Side-chain substitutions in a minibinder against a winged helix-turn-helix regulator

The target is a winged helix-turn-helix transcriptional regulator from the Bacteroidota/Chlorobiota group.

Target sequence: MPVTKKQPIKKEECTQYMLPLRDALNVLSGKWKIIILLALSMKDYRFKELQGEIDGIAAKMLSKELKELEENELIKRTVYDTMPIAIVYSITPYGKSLENVIEELRKWGLKHRKRIIKPVGGVIF

Starting binder sequence: SDVYEELAKSIREVAKEDGIEIDEETLRRMVGLKIILLFDGMKKLGRRKMKELAKTKEGREALRAEYPYMTEEQRKLFEEVEKEVLQ

Co-folded model of the target and the binder:
């Protein structure tokens, strides 16, 4: 039953309520993870290929980000038994599911830009 | 081979899984936007894909649809690429 006086929400309860949102934002936040996922949505890459496509990423940072993405099952690291051995990174079906979330954010962002920023128009003589 | 058709197919497949209908104008803009997004952190890939996309009329229309939202650097690059492809 509700009481006439509201009880304050405990810090621990508020934190647990927000954790799923914070988890999602951690994956979507930051400079590198979305960039890496976008690259891997275009094709599979070897480490050096991927590093060469991403402006200014150091190997140590790329390795760290790929490890985190793999731990979250958003990408897959595949070792091919070839000569020499080939290690290839690819986006997983679970990683592709984030494209839907990103697409909804893009749709909202496009509406927001149209609301705030007018398109360039007119004829230049 | 045809970058526009490859990207358009991928976008349609994602939309179908979500039960969303996409008209051709929206699809065109989404293709152009995907290429434009590459320039935020992957400029070499973005330039390469922009050149590939611009080889067809549909691809140029997709890039043109996003022209109002391009930065000045992106617009200059698109104009340069368009000249190279159309000459």
């Amino acid at each position: 039953m509700p009481v006439t006086k509201k009880q304050p929400i405990k810090k621990e309860e508020c934190t647990q309520y927000m954790l799923p949102l914070r988890d999602a934002l951690n994956v979507l936040s930051g400079k590198w993870k979305i960039i890496i996922l976008l690259a891997l949505s275009m094709k599979d890459y070897r480490f050096k290929e991927l590093q060469g496509e991403i402006d200014g990423i150091a190997a140590k940072m790329l390795s760290k980000e790929l490890k985190e993405l793999e731990e979250n099952e958003l990408i897959k690291r595949t070792v091919y038994d070839t000569m020499p051995i080939a290690i290839v990174y690819s986006i997983t079906p679970y990683g592709k599911s984030l494209e839907n979330v990103i697409e909804e954010l893009r749709k909202w962002g496009l509406k927001h830009r149209k609301r705030i920023i007018k398109p360039v128009g007119g004829v230049i003589f | 081979s045809d970058v526009y058709e490859e990207l358009a197919k991928s976008i349609r497949e994602v939309a179908k899984e979500d039960g969303i209908e996409i008209d051709e104008e929206t699809l065109r803009r989404m293709v152009g936007l995907k290429i434009i997004l590459l320039f935020d952190g992957m400029k070499k890939l973005g330039r390469r894909k922009m050149k590939e996309l611009a080889k067809t009329k549909e691809g140029r229309e997709a890039l043109r649809a996003e022209y109002p939202y391009m930065t000045e650097e992106q617009r200059k690059l698109f104009e340069e690429v368009e000249k190279e492809v159309l000459q």

All structures and binding outcomes described here are computed predictions, not measurements.

1. With M42A, the binder is predicted to grip the target far better than the starting design. In a binder loop, the methionine touches target I35, L38, A39, E53 and I54. Alanine gives up these contacts but keeps the backbone hydrogen bond to target D55, while binder L37 and L45 gain contact with target L38 and A39, respectively. The smaller side chain may let the flanking helices settle closer. This variant becomes the baseline, the design on which further substitutions are made and judged.

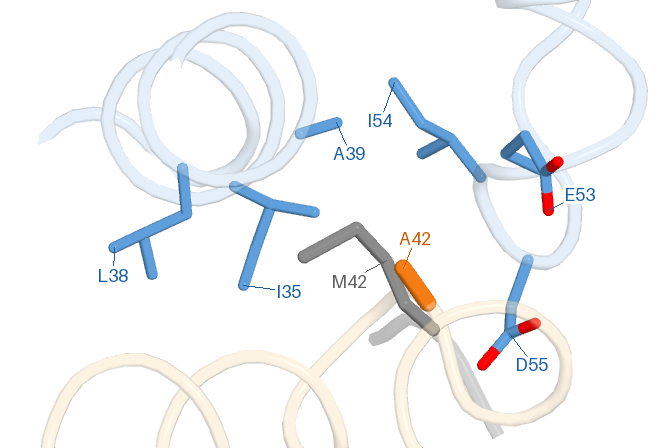
M42A beside target I35, L38, A39 and D55, with the old side chain gray, the new one orange and target residues blue. Dashes in these pictures mark polar contacts in a single prediction; the text follows the consensus of the predictions, so the two can differ.

2. The A42S substitution sharply reduces predicted affinity for the target. Alanine's backbone bonds to target D55, but the serine variant cannot be placed reliably. A hydroxyl may be poorly accommodated near the nonpolar target residues I35 and I54.

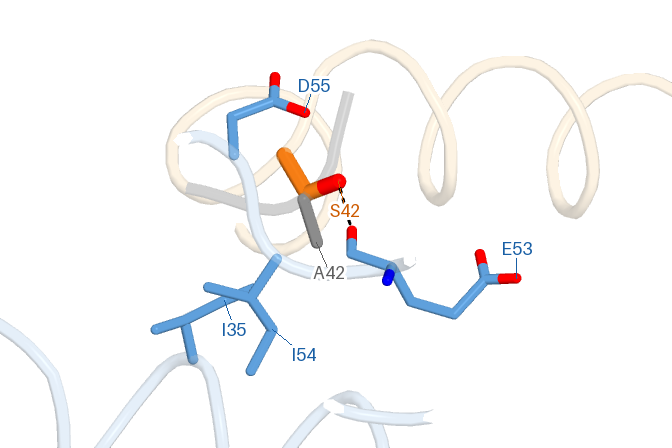
A42S with target I35, E53, I54 and D55.

3. For the binder carrying R29D, modelled association is strongly disfavored relative to the baseline. Binder R29, in helix 2, lies against target R106 despite their like charges. An acid might seem a better partner, yet no dependable binding mode emerges, and the contacts do not explain why.

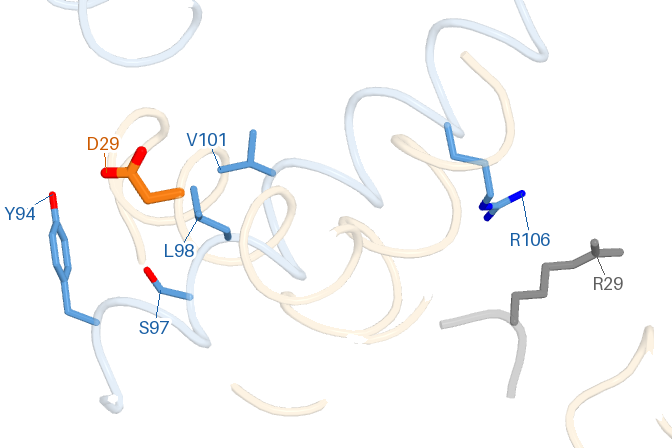
R29D overlaid on the baseline pose, with target S97, L98, V101 and R106.

4. With A42G, the binder is expected to hold the target far less well. Its placement becomes uncertain, including the loop's bond to target D55. Glycine may leave the loop too flexible; together with methionine and serine, it suggests a need for a small, nonpolar side chain here.

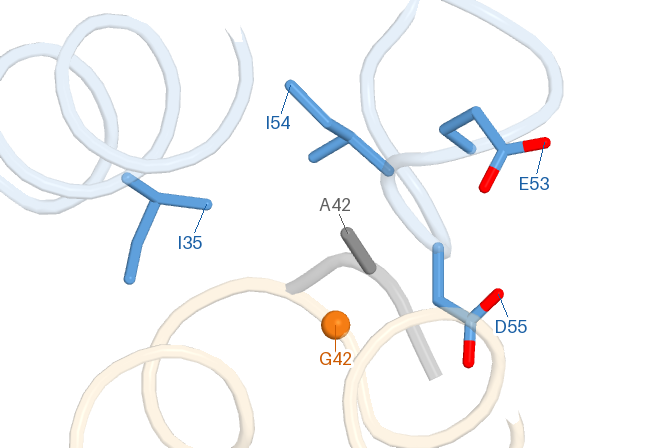
A42G near target I35, E53, I54 and D55.

5. The D18N+A42G substitutions greatly reduce computed affinity. Binder D18, in helix 1, hydrogen bonds to target N100, and binder A42 to target D55; the variant has no settled position. A42G is already damaging alone, so the effect of D18N is unknown.

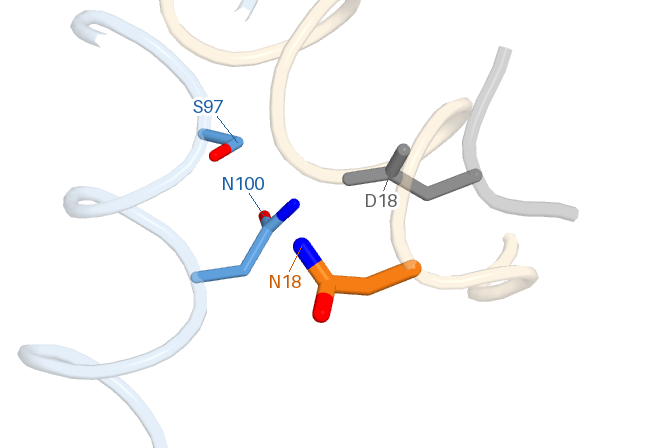
D18N overlaid on the baseline pose, with target S97 and N100.

6. For the binder carrying M30P+G41D, predicted association is heavily disfavored. Binder M30 rests against target E99 and E103, and binder G41 bonds backbone to backbone with target D55. The variant's contacts are unresolved. Proline could disrupt helix 2, while aspartate could strain the loop or repel target D55.

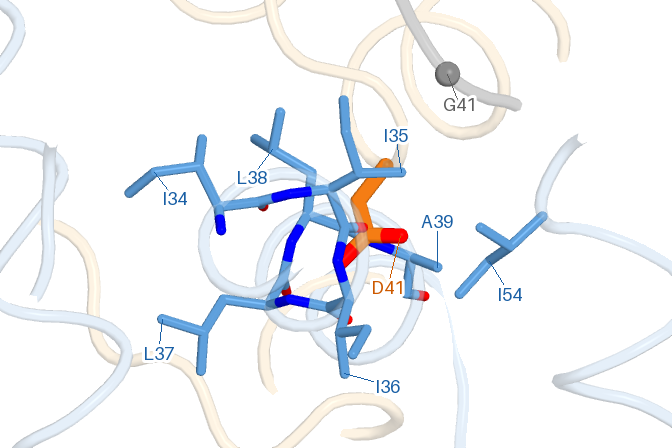
G41D superimposed on the baseline pose, with target I34, I35, L38 and I54.

7. With L45V, the binder's modelled grip is much weaker. The leucine extends from helix 3 to target A39 and E53, whereas the valine variant finds no convincing fit. Valine's shorter reach and lower helix propensity are plausible causes.

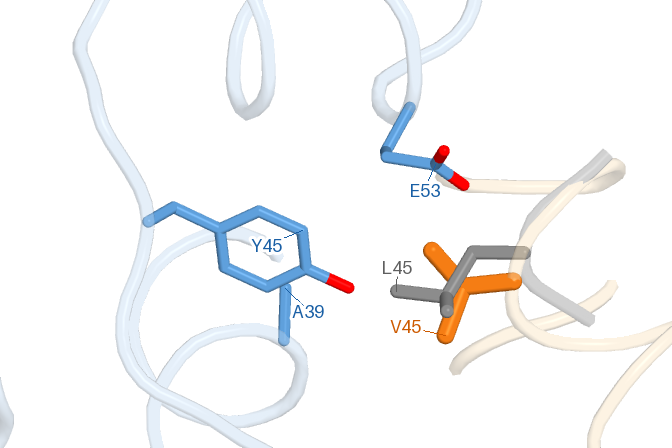
L45V beside target A39, Y45 and E53.

8. The K43Y+L45F substitutions markedly lower predicted affinity. In helix 3, binder K43 touches target D55 and bonds to it through the backbone, while binder L45 meets target A39 and E53. No reliable complex results. The aromatic rings may crowd this region, though neither is tested alone.

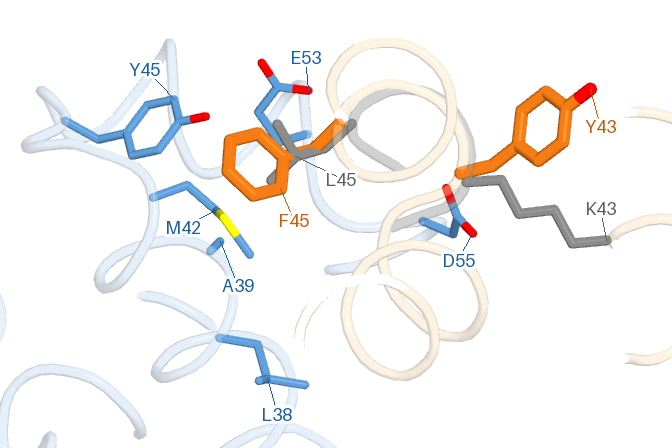
K43Y+L45F overlaid on the baseline pose, with target A39, Y45, E53 and D55.

9. For the binder carrying R48Y, computed association is far less favorable than for the baseline. The arginine, in helix 3, forms a salt bridge with target E53; tyrosine makes no persistent contact. Binder L38 and A42 gain contact with target A39 and I35, respectively, but binder K43 loses its packing against target D55. The added nonpolar contacts apparently cannot replace the charge pair.

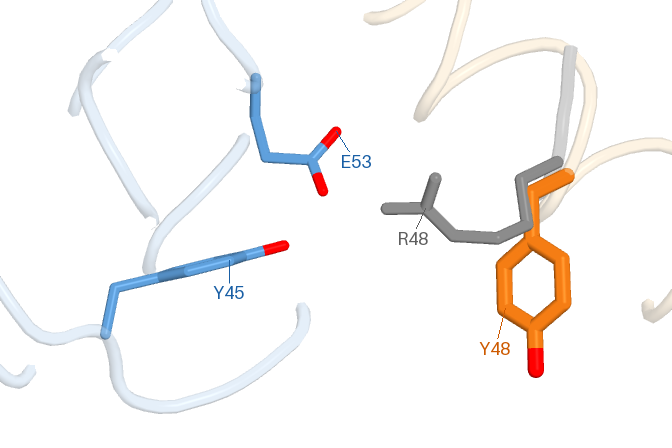
R48Y with target Y45 and E53.

10. With L45P, the binder is predicted to grip far worse. Leucine's fit against target A39 and E53 gives way to an uncertain arrangement. Like valine, proline lacks leucine's reach, and it may also distort helix 3.

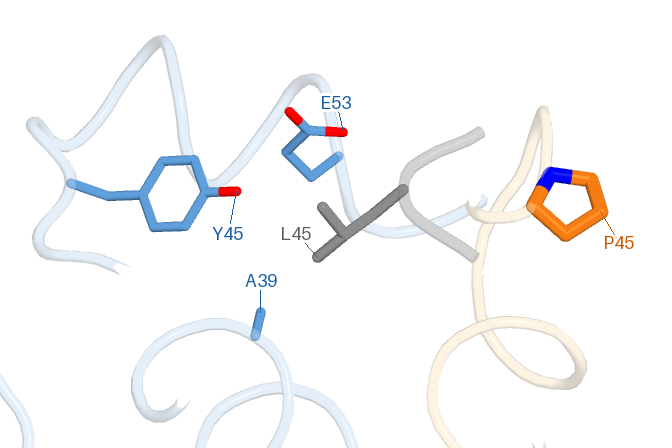
L45P superimposed on the baseline pose, with target A39, Y45 and E53.

11. The L38F substitution severely reduces modelled affinity. From helix 2, binder L38 nestles against target L38 and M42. Phenylalanine is also hydrophobic, yet the variant cannot be positioned with confidence, suggesting that this patch selects for size and shape too.

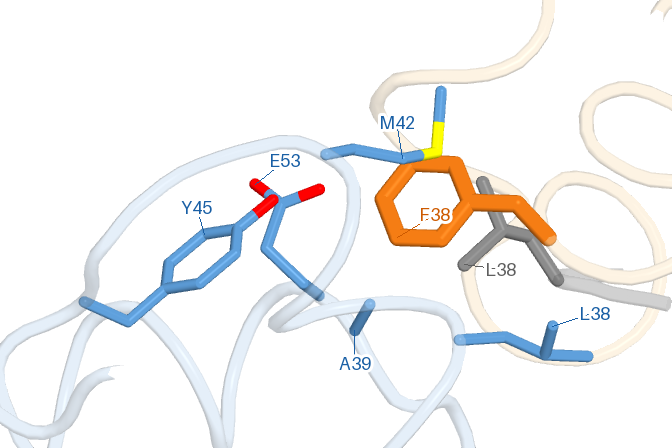
Binder L38F beside target L38, A39 and M42.

12. For the binder carrying L45N+K49L, predicted association falls far below the baseline. Binder L45 contacts target A39 and E53, and binder K49, also in helix 3, lies against target M42. The variant has no well-defined interface. Losing leucine fits the earlier results at position 45, but K49L may contribute.

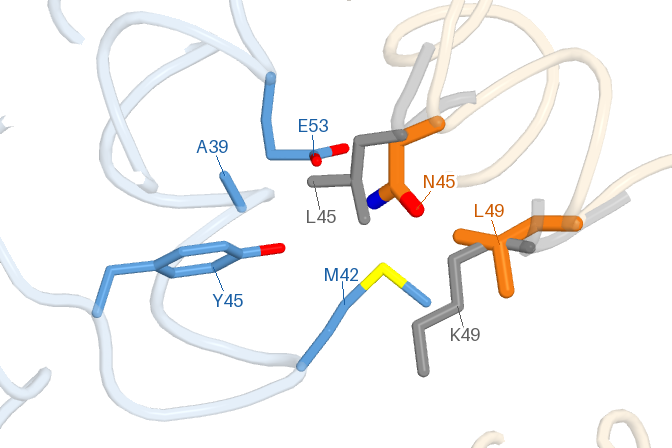
L45N+K49L with target A39, M42, Y45 and E53.

13. With V14T, the binder is predicted to grip the target better. Threonine keeps valine's contacts from helix 1 to target K96 and S97, and elsewhere binder K34 picks up contact with target L38. A similarly shaped side chain bearing a hydroxyl may better suit these polar neighbors, although no new hydrogen bond appears. V14T joins M42A in the baseline.

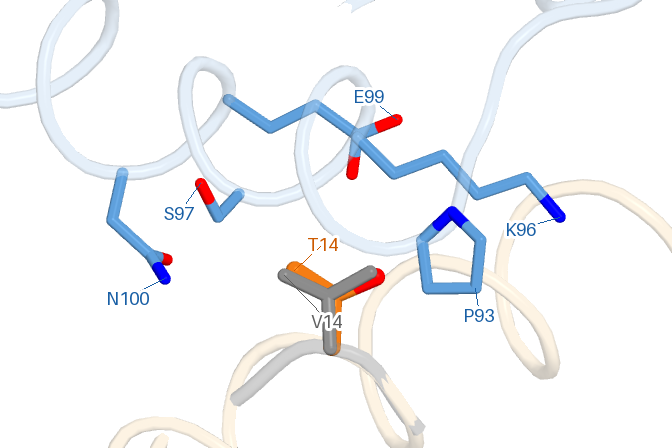
V14T near target P93, K96, S97 and N100.

14. The D18N+K34Y substitutions sharply reduce expected affinity. Binder D18 bonds to target N100. Binder K34, in helix 2, lies along target L38 and M42, hydrogen bonds to target S41 and forms a salt bridge with target E99. The variant's placement is unresolved. Tyrosine cannot supply that charge, a possible cause, although D18N is again not isolated.

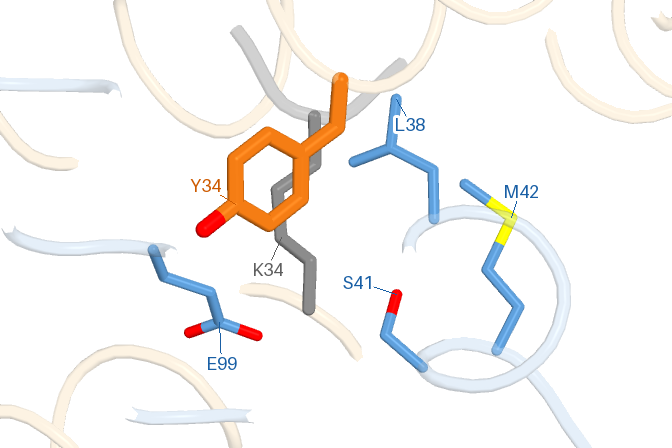
K34Y with target L38, S41, M42 and E99.

15. For the binder carrying S10I+M30L, modelled association is strongly disfavored. Binder S10, in helix 1, only grazes target K96, while binder M30 meets target E99 and E103. The variant yields no trustworthy arrangement, and the contacts do not reveal which substitution is responsible.

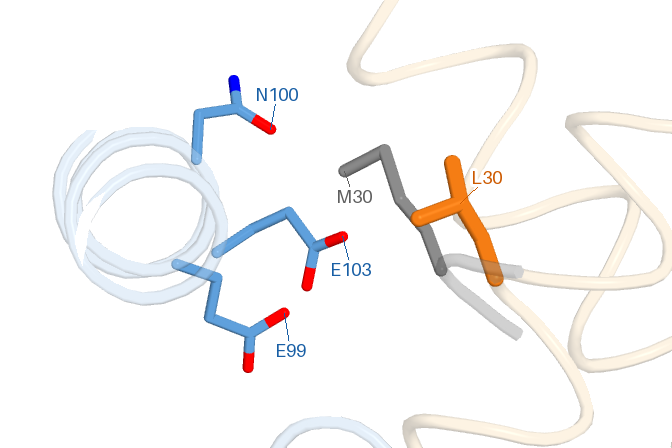
M30L beside target E99, N100 and E103.

16. With K34L, the binder's computed grip is far weaker. Leucine still touches target E99 but loses the salt bridge, the hydrogen bond to target S41 and the contacts with target L38 and M42. New contacts from binder T26 to target E103 and binder R29 to target R106 do not compensate. This site appears to need lysine's long hydrocarbon stem and charged tip.

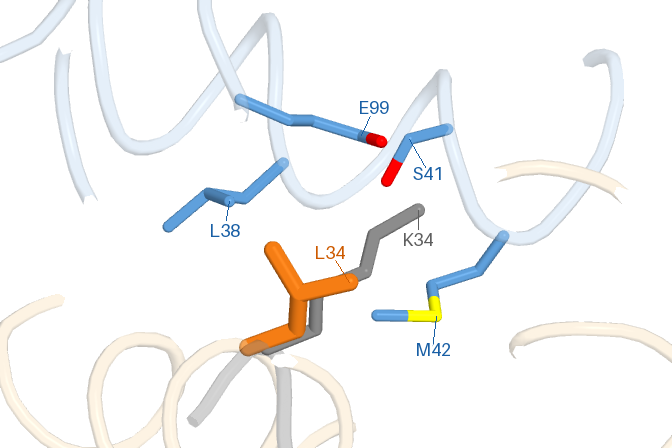
K34L near target L38, S41, M42 and E99.

17. The I11K+G41Y substitutions greatly diminish predicted affinity. Binder I11, in helix 1, just brushes target E99, whereas binder G41 bonds to the backbone of target D55. No clear binding mode remains. The loop may need glycine's conformational freedom, but here, as with G41D, another substitution clouds that inference.

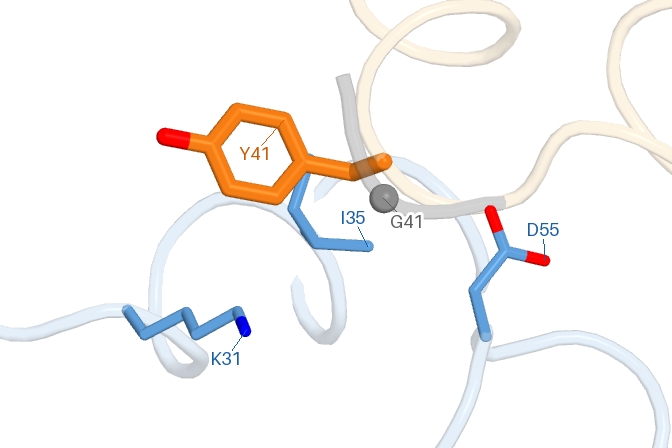
G41Y overlaid on the baseline pose, with target K31, I35 and D55.

18. For the binder carrying D18E+L33F, predicted association is favored over the baseline. Binder position 18 trades its hydrogen bond to target N100 for contact with target S97, which binder T14 no longer touches. In helix 2, phenylalanine lies against target R106, as leucine does. Binder E66 gains a salt bridge to target R106, and binder A42 reaches target I35. An aromatic ring may suit arginine's flat, charged group, but neither substitution can be credited alone. Both enter the baseline.

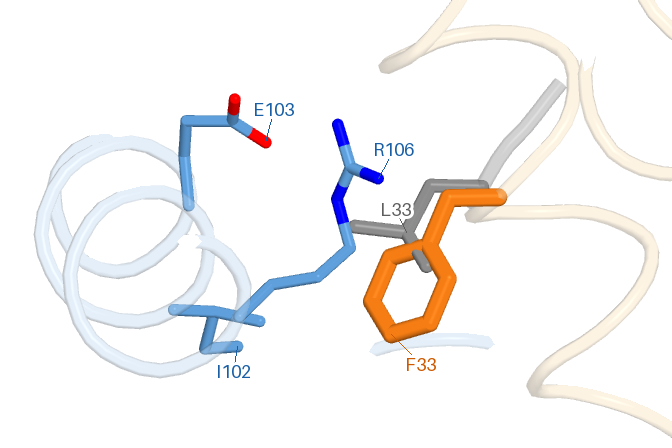
L33F with target I102, E103 and R106.

19. With K34Q+L37Y, the binder is expected to grip far worse. Binder K34 and L37, both in helix 2, contact target L38, but the variant cannot be placed reliably. Glutamine lacks the charge that pairs with target E99, and tyrosine may crowd the hydrophobic patch; either could account for the loss.

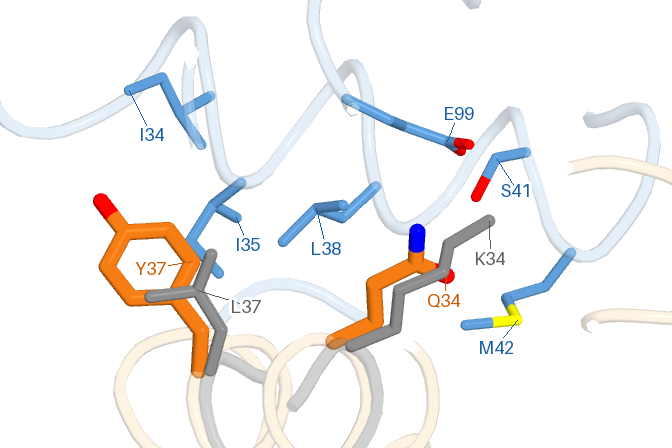
K34Q+L37Y beside target I35, L38, S41, M42 and E99.

The best design carries V14T+D18E+L33F+M42A. It is predicted to bind far better than the starting design, and its interface is modelled with confidence.

Final binder sequence: SDVYEELAKSIRETAKEEGIEIDEETLRRMVGFKIILLFDGAKKLGRRKMKELAKTKEGREALRAEYPYMTEEQRKLFEEVEKEVLQ

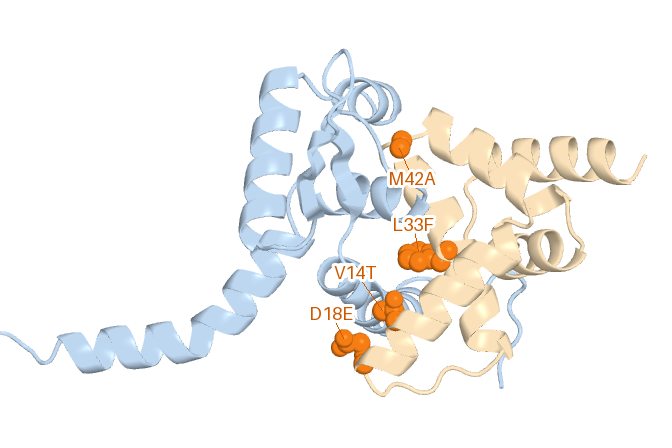
The final complex, with the target pale blue, the binder pale orange and the side chains that differ from the start as orange spheres.

The predictions favor a binder that covers the target's I35, L38, A39 and M42 patch with closely fitting aliphatic side chains: leucines at binder positions 37, 38 and 45, and alanine at 42. Beside these, the backbone of binder residues 41 to 43 bonds to target D55. Salt bridges border the patch, from binder K34 to target E99 and from binder R48 to target E53. Farther out, the predictions favor binder T14 against target K96 and, as a pair, binder E18 and F33 against target S97 and R106.

The changes to avoid, by the same predictions, are methionine, serine or glycine at binder position 42, phenylalanine at 38, valine or proline at 45, uncharged replacements at 34 or 48, and aspartate at 29. Binder M30 and G41 are also best retained, although the evidence for them, as for binder L37, comes only from combined substitutions.